An arginine projects from a helix of the target, a Cro/C1-type HTH DNA-binding domain-containing protein from Eubacteriales, and meets one glutamate from each chain of the starting antibody Fv.

Target sequence: MSRTSEYKKEHDTKNIFYVKKYGKMHVCLAEIIERKHMTRNALARATDTRFEVVKKWYDDSITSIDLDVLARFCYVLDCKPEDLIKYQIEES

Starting design: VH: EVKLVESGGGLGQPGGSLRLSCATSGFTFSASVLNWARQPPGKALEWLGFIRTKVEGDTTEYSASVKGRFTISRDNSQGILYLQMNTLRAEDSATYYCAREDLFGNDYWGQGTSVTVSS VL: DVLMTQTPLSLPVSLGDQASISCRFSQSIVSSNGNTYVEWYLQKSGQSPKLLIYKASNRASGVPDRFSGSGSGTDFTLKISRVEAEDLGVYYCFQDLGNSHTFGGGTKLEIK

Predicted structure:
């Protein structure tokens, strides 16, 4: 606990590079299934995925990704992982 | 390479029927939304309808101008989209296009097939 | 029913001019997810339409940056900052929200 704080302070002093503001990950499932004219229920059934999981992807509210769920979405939607998950840098 | 080729156009008679085909390759047909559109000579493009993916049960939607007269269907095993045109009218004379609705719009179009309905 | 009006129907220009084409809807066409599925197509004589802009403001692959789309709600605009000869043809706005799709009436971009 306190050693973590001390390590962090010492590490910052030795690093001349500032931590840059980085972008945000966006999950684009809502747009994709709108483009496919597909319901969330149809996707959940076709991918054998709980509706609540599909809803979290749809709402862009997930914080971790099950790779098998990602693969099933890509297969059913005929898309690539980069269509579903996008890194975006916000401009000031 | 994504490819769409329309066929089955030609001369029709008022009140008659024609069936157009759109042969496809280079993409997962059953996972794709497909559209029909037409363009009378010298006039604007007109959307006719689309067919949803197999996962959505291949359900269809139509413009008011053709609803009840035209039927969109597809053979998922052969990758062929169809437009059944019944009760033909002179106003149906046009070049007919099929298009794949991609995530970024209708980015893949066929070259079209011409339909002429004689008076 | 959502009415769509594209203006002008004919737009004569000189090469190098800025061109502006408008598409107006009778009601908002924003999806429940906040996306606006307005597209712009160019159809050159004897060719199938080609996608220029999708989702109101995004250029399709290979489209020069002199093309830009903008707008929200009911009013949308395609701008060409410096018209070139290969830009001549008929431009269509298109919406594909929900259970139906609609093309605008077209705008012929032509030399004065």

That arginine is R35. It shares its helix with E31, E34 and K36, and H37 begins the following loop. Binder residues are labelled VH or VL and target residues are unlabelled, with numbering sequential along each chain. Each mutant is built on and compared with the parent, the best design so far. Every structure, gain, loss and neutral result here is computed, not measured.

## Mutant 1

VH S32Q + VH F50I replaces a serine that grazes K36 and a phenylalanine that rests against H37. The binder bearing these changes is predicted to engage the target far less tightly than the parent does. No reliable pose emerges. Losing the ring beside H37 may matter, but so may the longer glutamine.

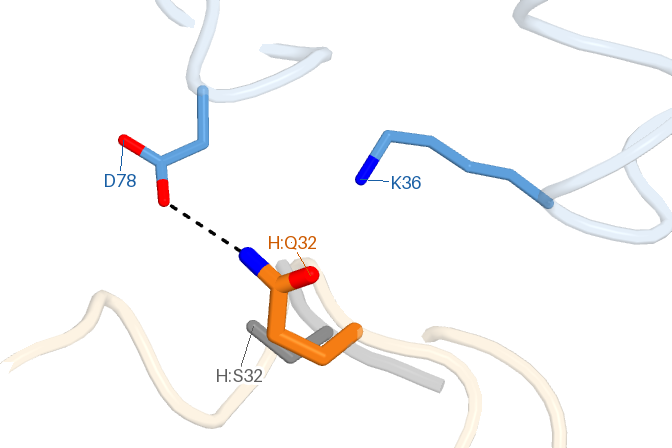
VH S32Q is shown near K36 and D78, with the old side chain gray, the new one orange and target residues blue. Each close-up shows one of several predicted models, with close polar atoms joined by dashes; the text counts only contacts that most of the models share.

## Mutant 2

VH L103W + VL Y37D alters a leucine lying against I32 and D83, and a tyrosine that contacts R35 and hydrogen-bonds to E34. From what the model says, the pair likely diminishes binding greatly. The binder cannot be placed with confidence. Tryptophan may be too bulky here, or E34 may repel the aspartate.

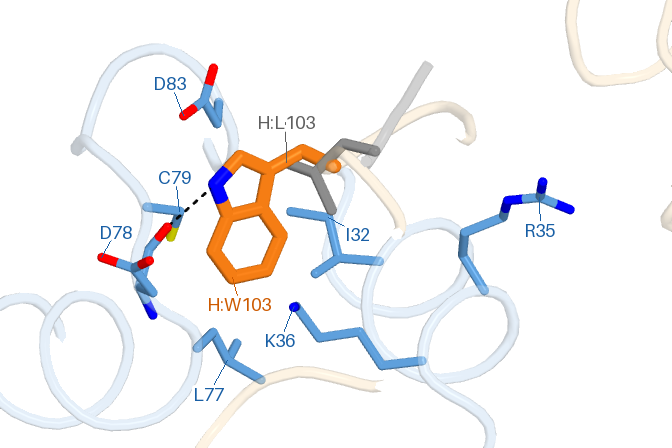
VH L103W is shown among I32, R35, K36 and D83.

## Mutant 3

VH G105D + VL H101N changes a glycine without steady target contact and a histidine that just reaches H37. As a result, predicted affinity decreases. Neither new residue adds a contact. Others appear at M38 and H37, but VL N33 loses its hydrogen bonds to E34 and Y58, suggesting an indirect cost.

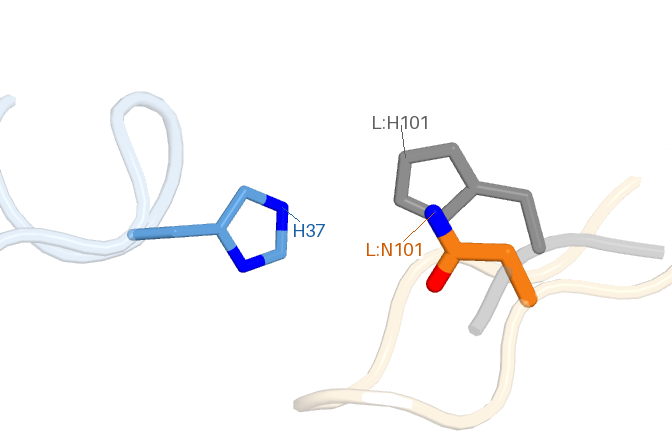
VL H101N is shown beside H37.

## Mutant 4

VH A31D + VH L103I replaces an alanine whose backbone hydrogen-bonds to K36, and the leucine against I32 and D83. In the prediction, this renders the binder much less potent at binding the target. There is no dependable pose to interpret, though the new aspartate could sit unfavorably near D78.

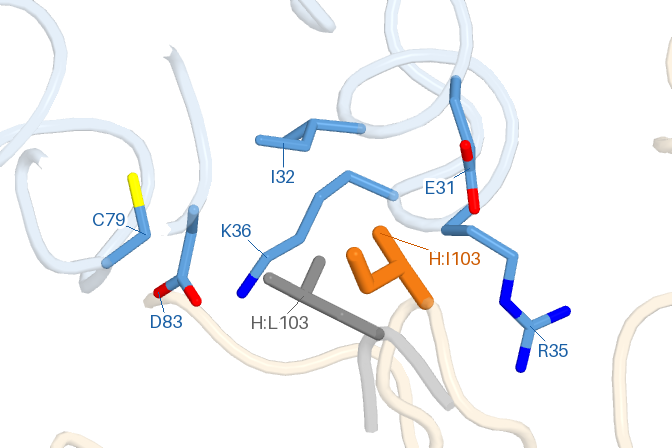
VH L103I is overlaid on the parent's pose near I32, R35 and D83.

## Mutant 5

VH E56T shortens a glutamate that contacts M38 and A42 and hydrogen-bonds to T39. After this change, the binder is expected to bind about as before. Threonine only brushes H37 and M38, so the lost bonds seem to be worth little, perhaps because water can replace them. The parent stays.

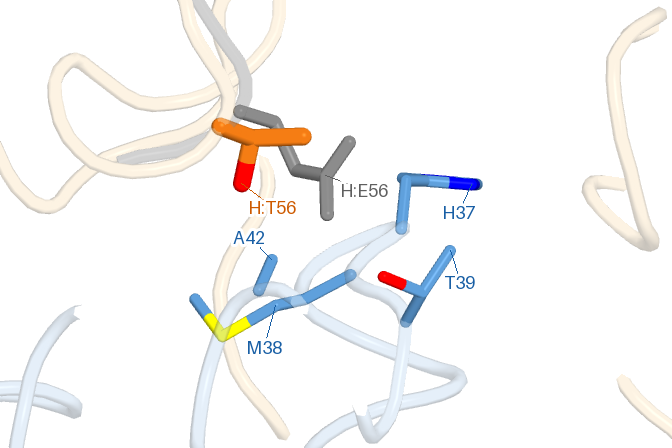
VH E56T is shown with H37, M38, T39 and A42.

## Mutant 6

VH F50I + VL D96N removes the ring against H37 and neutralizes an aspartate at the edge of R35 and H37. The binder bearing both is predicted to hold the target far less tightly than the parent. No convincing pose is found. Both mutants containing VH F50I fare badly, which implicates the ring without isolating it.

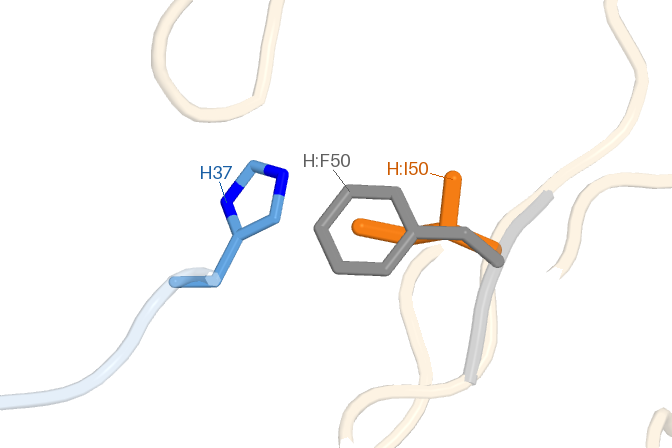
VH F50I is shown next to H37.

## Mutant 7

VH E56F + VL K55H replaces the glutamate bonded to T39 and a lysine that forms a salt bridge with E31. According to the model, this likely weakens binding sharply. The pose is uncertain. Since VH position 56 tolerates threonine, losing the salt bridge is a plausible cause, although phenylalanine's bulk could also interfere.

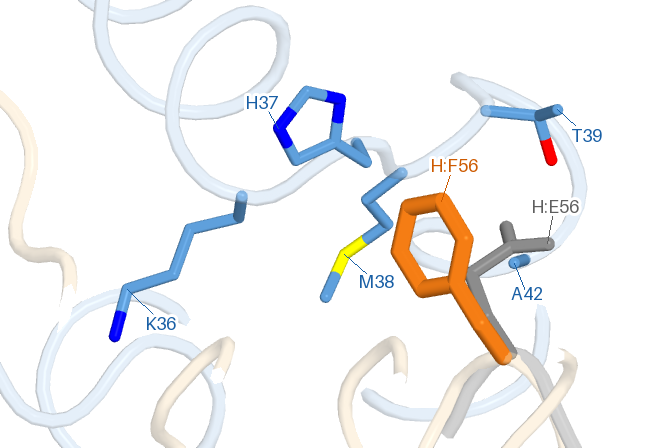
VH E56F is overlaid on the parent's pose near H37, M38, T39 and A42.

## Mutant 8

VH L103I, now alone, reshapes the leucine that touches I32 and D83 and bonds to R35 through its backbone. Computed affinity roughly holds, and the parent stays. Isoleucine preserves these contacts and also leans on R35. The loss in mutant 4 therefore probably comes from VH A31D, alone or in combination.

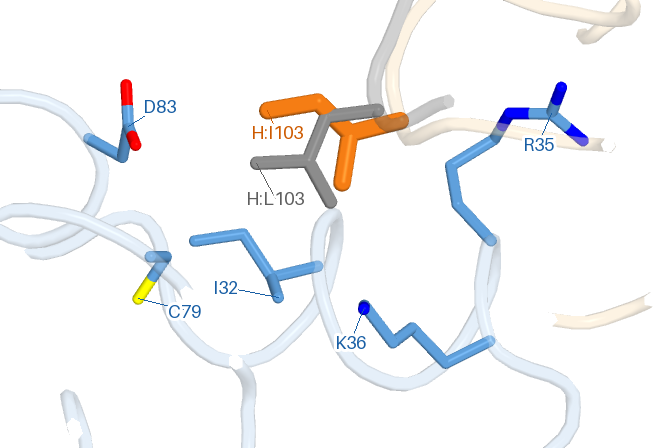
VH L103I is shown among I32, R35 and D83.

## Mutant 9

VL Y37W enlarges the aromatic residue that lies against E34 and R35 and hydrogen-bonds to E34. The change renders the binder more potent at binding in the model. Tryptophan keeps those interactions and reaches E31 too. Its broader ring likely covers more of the helix while still offering a hydrogen-bond donor. This mutant becomes the parent.

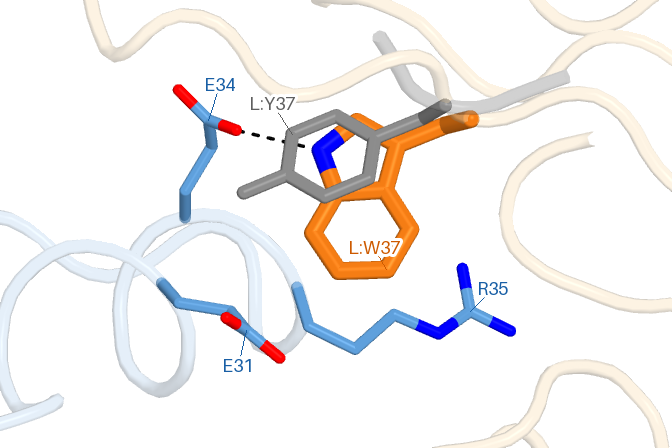
VL Y37W is shown with E31, E34 and R35.

## Mutant 10

VH F104R + VH N106L changes two CDR-H3 residues that only skim R35. After these changes, the binder is expected to bind tighter. Both new side chains remain peripheral, but the VH L103 backbone regains a hydrogen bond to R35 that the current parent lacks. The pair may settle the loop, and both changes are carried forward.

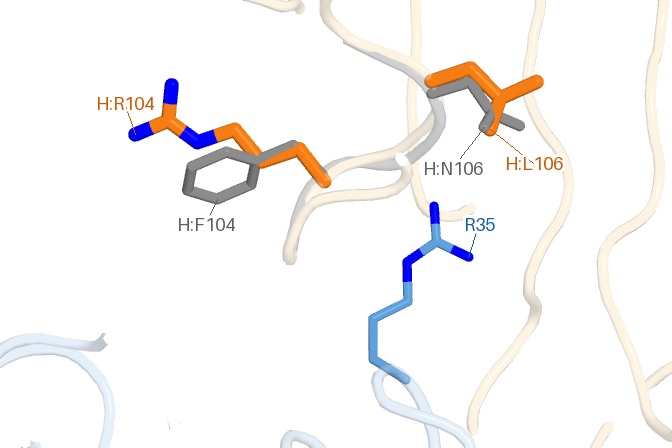
VH F104R + VH N106L is shown near R35.

## Mutant 11

VH E101D + VL D96A + VL H101Y alters two acids that both form salt bridges with R35 in this parent, plus the histidine grazing H37. The glutamate also hydrogen-bonds to H37. The binder bearing all three is predicted to engage the target more tightly, and becomes the parent.

VH D101 keeps its salt bridge, while VL A96 gives one up. VL Y101 presses against H37 and hydrogen-bonds to it, and VL N99 adds another bond there. Better recognition of H37 may outweigh the losses, which include backbone bonds from VH D102 and VH L103 to R35, but no single change can take the credit.

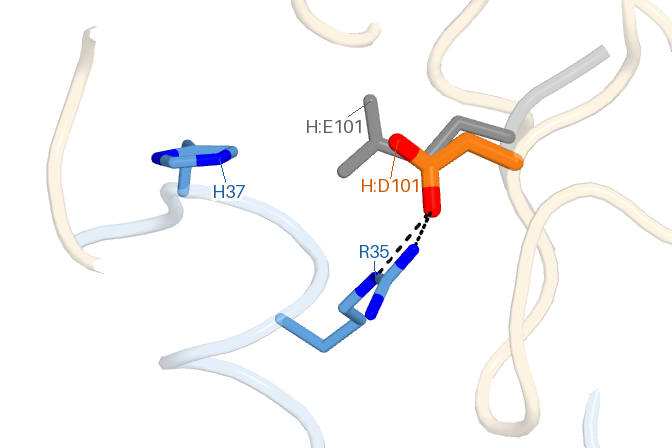
VH E101D is shown with R35 and H37.

## Mutant 12

VH R52L + VL S31T + VL W37Y replaces an arginine against H37, a serine bonded to E34 and the tryptophan spanning E31, E34 and R35. The model says this likely diminishes binding greatly. It yields no trustworthy pose. Restoring tyrosine presumably surrenders the earlier gain, but the starting design docks with that tyrosine, so the other changes probably contribute.

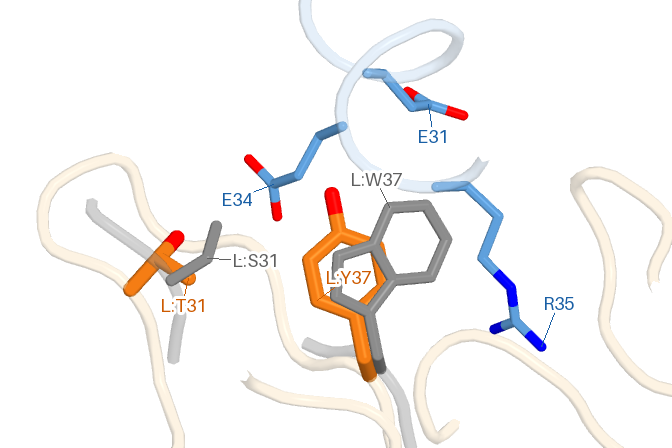
VL W37Y + VL S31T is overlaid on the parent's pose near E31, E34 and R35.

## Mutant 13

VH A31L enlarges the alanine whose backbone bonds to K36. Modelled affinity stays about level, and the parent is kept. Leucine trades that bond for contact with V76. The position evidently has room, so any trouble with aspartate there more likely reflects charge than size.

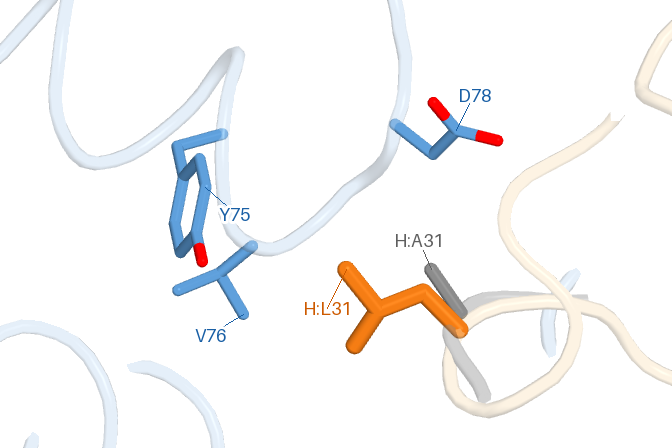
VH A31L is shown near Y75, V76 and D78.

## Mutant 14

VH T28N replaces a threonine that touches and hydrogen-bonds to D78. This leaves the binder's predicted potency of binding about unchanged. Asparagine maintains contact without the hydrogen bond, suggesting that the bond adds little. The change is not carried forward.

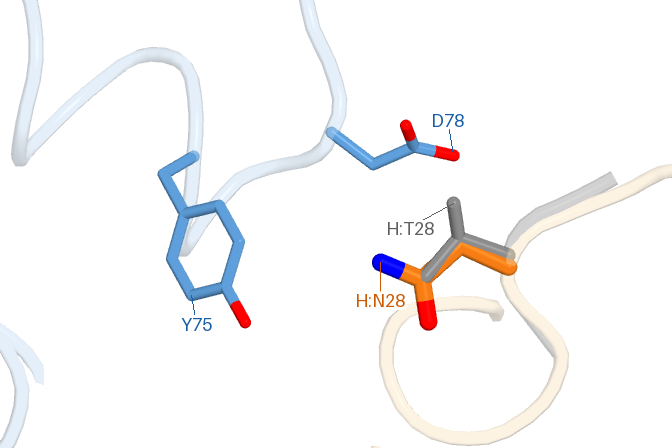
VH T28N is shown beside Y75 and D78.

## Mutant 15

VH E56V + VH L106D changes the glutamate touching M38 and the T39 backbone, and a leucine at the fringe of R35. Afterward, the binder is expected to bind more loosely. Valine retains only M38, and aspartate finds no steady partner. Elsewhere, VH R100 gains a salt bridge to D78, but VH L103 leaves D83 and VL N99 releases H37. Given the tolerance for VH E56T, the new charge may be disturbing CDR-H3.

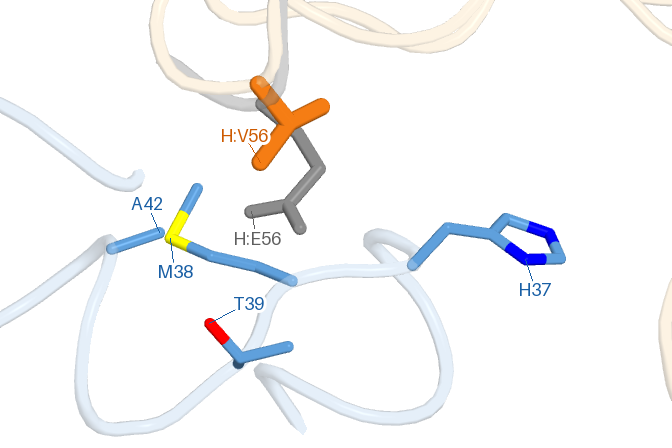
VH E56V is shown with H37, M38, T39 and A42.

## Mutant 16

VL A96E puts an acid in place of an alanine that scarcely reaches R35. As a result, computed affinity decreases. The glutamate does form a salt bridge with R35, and the VH D102 backbone bonds there again, but VL N35 loses contact with E31. With VH D101 and VL E39 already serving R35, a third acid may cost more in repulsion and lost hydration than it returns.

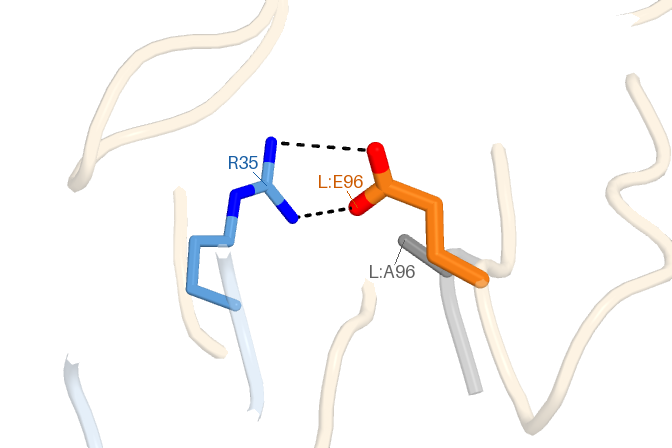
VL A96E is shown beside R35.

## The resulting design

The best design is mutant 11, predicted to bind far better than the start. It carries VH E101D + VH F104R + VH N106L + VL Y37W + VL D96A + VL H101Y.

Final design: VH: EVKLVESGGGLGQPGGSLRLSCATSGFTFSASVLNWARQPPGKALEWLGFIRTKVEGDTTEYSASVKGRFTISRDNSQGILYLQMNTLRAEDSATYYCARDDLRGLDYWGQGTSVTVSS VL: DVLMTQTPLSLPVSLGDQASISCRFSQSIVSSNGNTWVEWYLQKSGQSPKLLIYKASNRASGVPDRFSGSGSGTDFTLKISRVEAEDLGVYYCFQALGNSYTFGGGTKLEIK

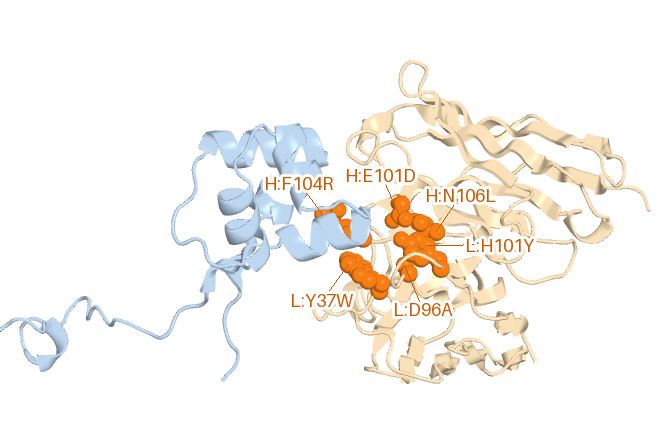
The final complex is shown with the target pale blue, the binder pale orange and side chains that differ from the start as orange spheres.

## What this target wants

Along the helix, the predictions favor two acids for R35, at VH 101 and VL 39, and a broad aromatic hydrogen-bond donor at VL 37. The best design also retains VL K55 opposite E31 and small polar residues at VL 31, 33 and 35 around E34. An aliphatic residue suits VH 103 against I32, and in the final model the neighboring VH R104 forms a salt bridge with D83.

Around H37, the favored arrangement combines rings and hydrogen bonds: VH F50 and VH R52 supply packing, VL N99 a hydrogen bond, and VL Y101 both. VH positions 28, 31 and 56 look more forgiving, each accepting a substitution without predicted benefit.

The predictions discourage extra negative charge, since every mutant that puts an acid at a previously uncharged position fares worse, even with a new salt bridge. They also caution against losing VH F50, VH R52 or VL K55, or enlarging VH L103, although that evidence comes only from combined changes.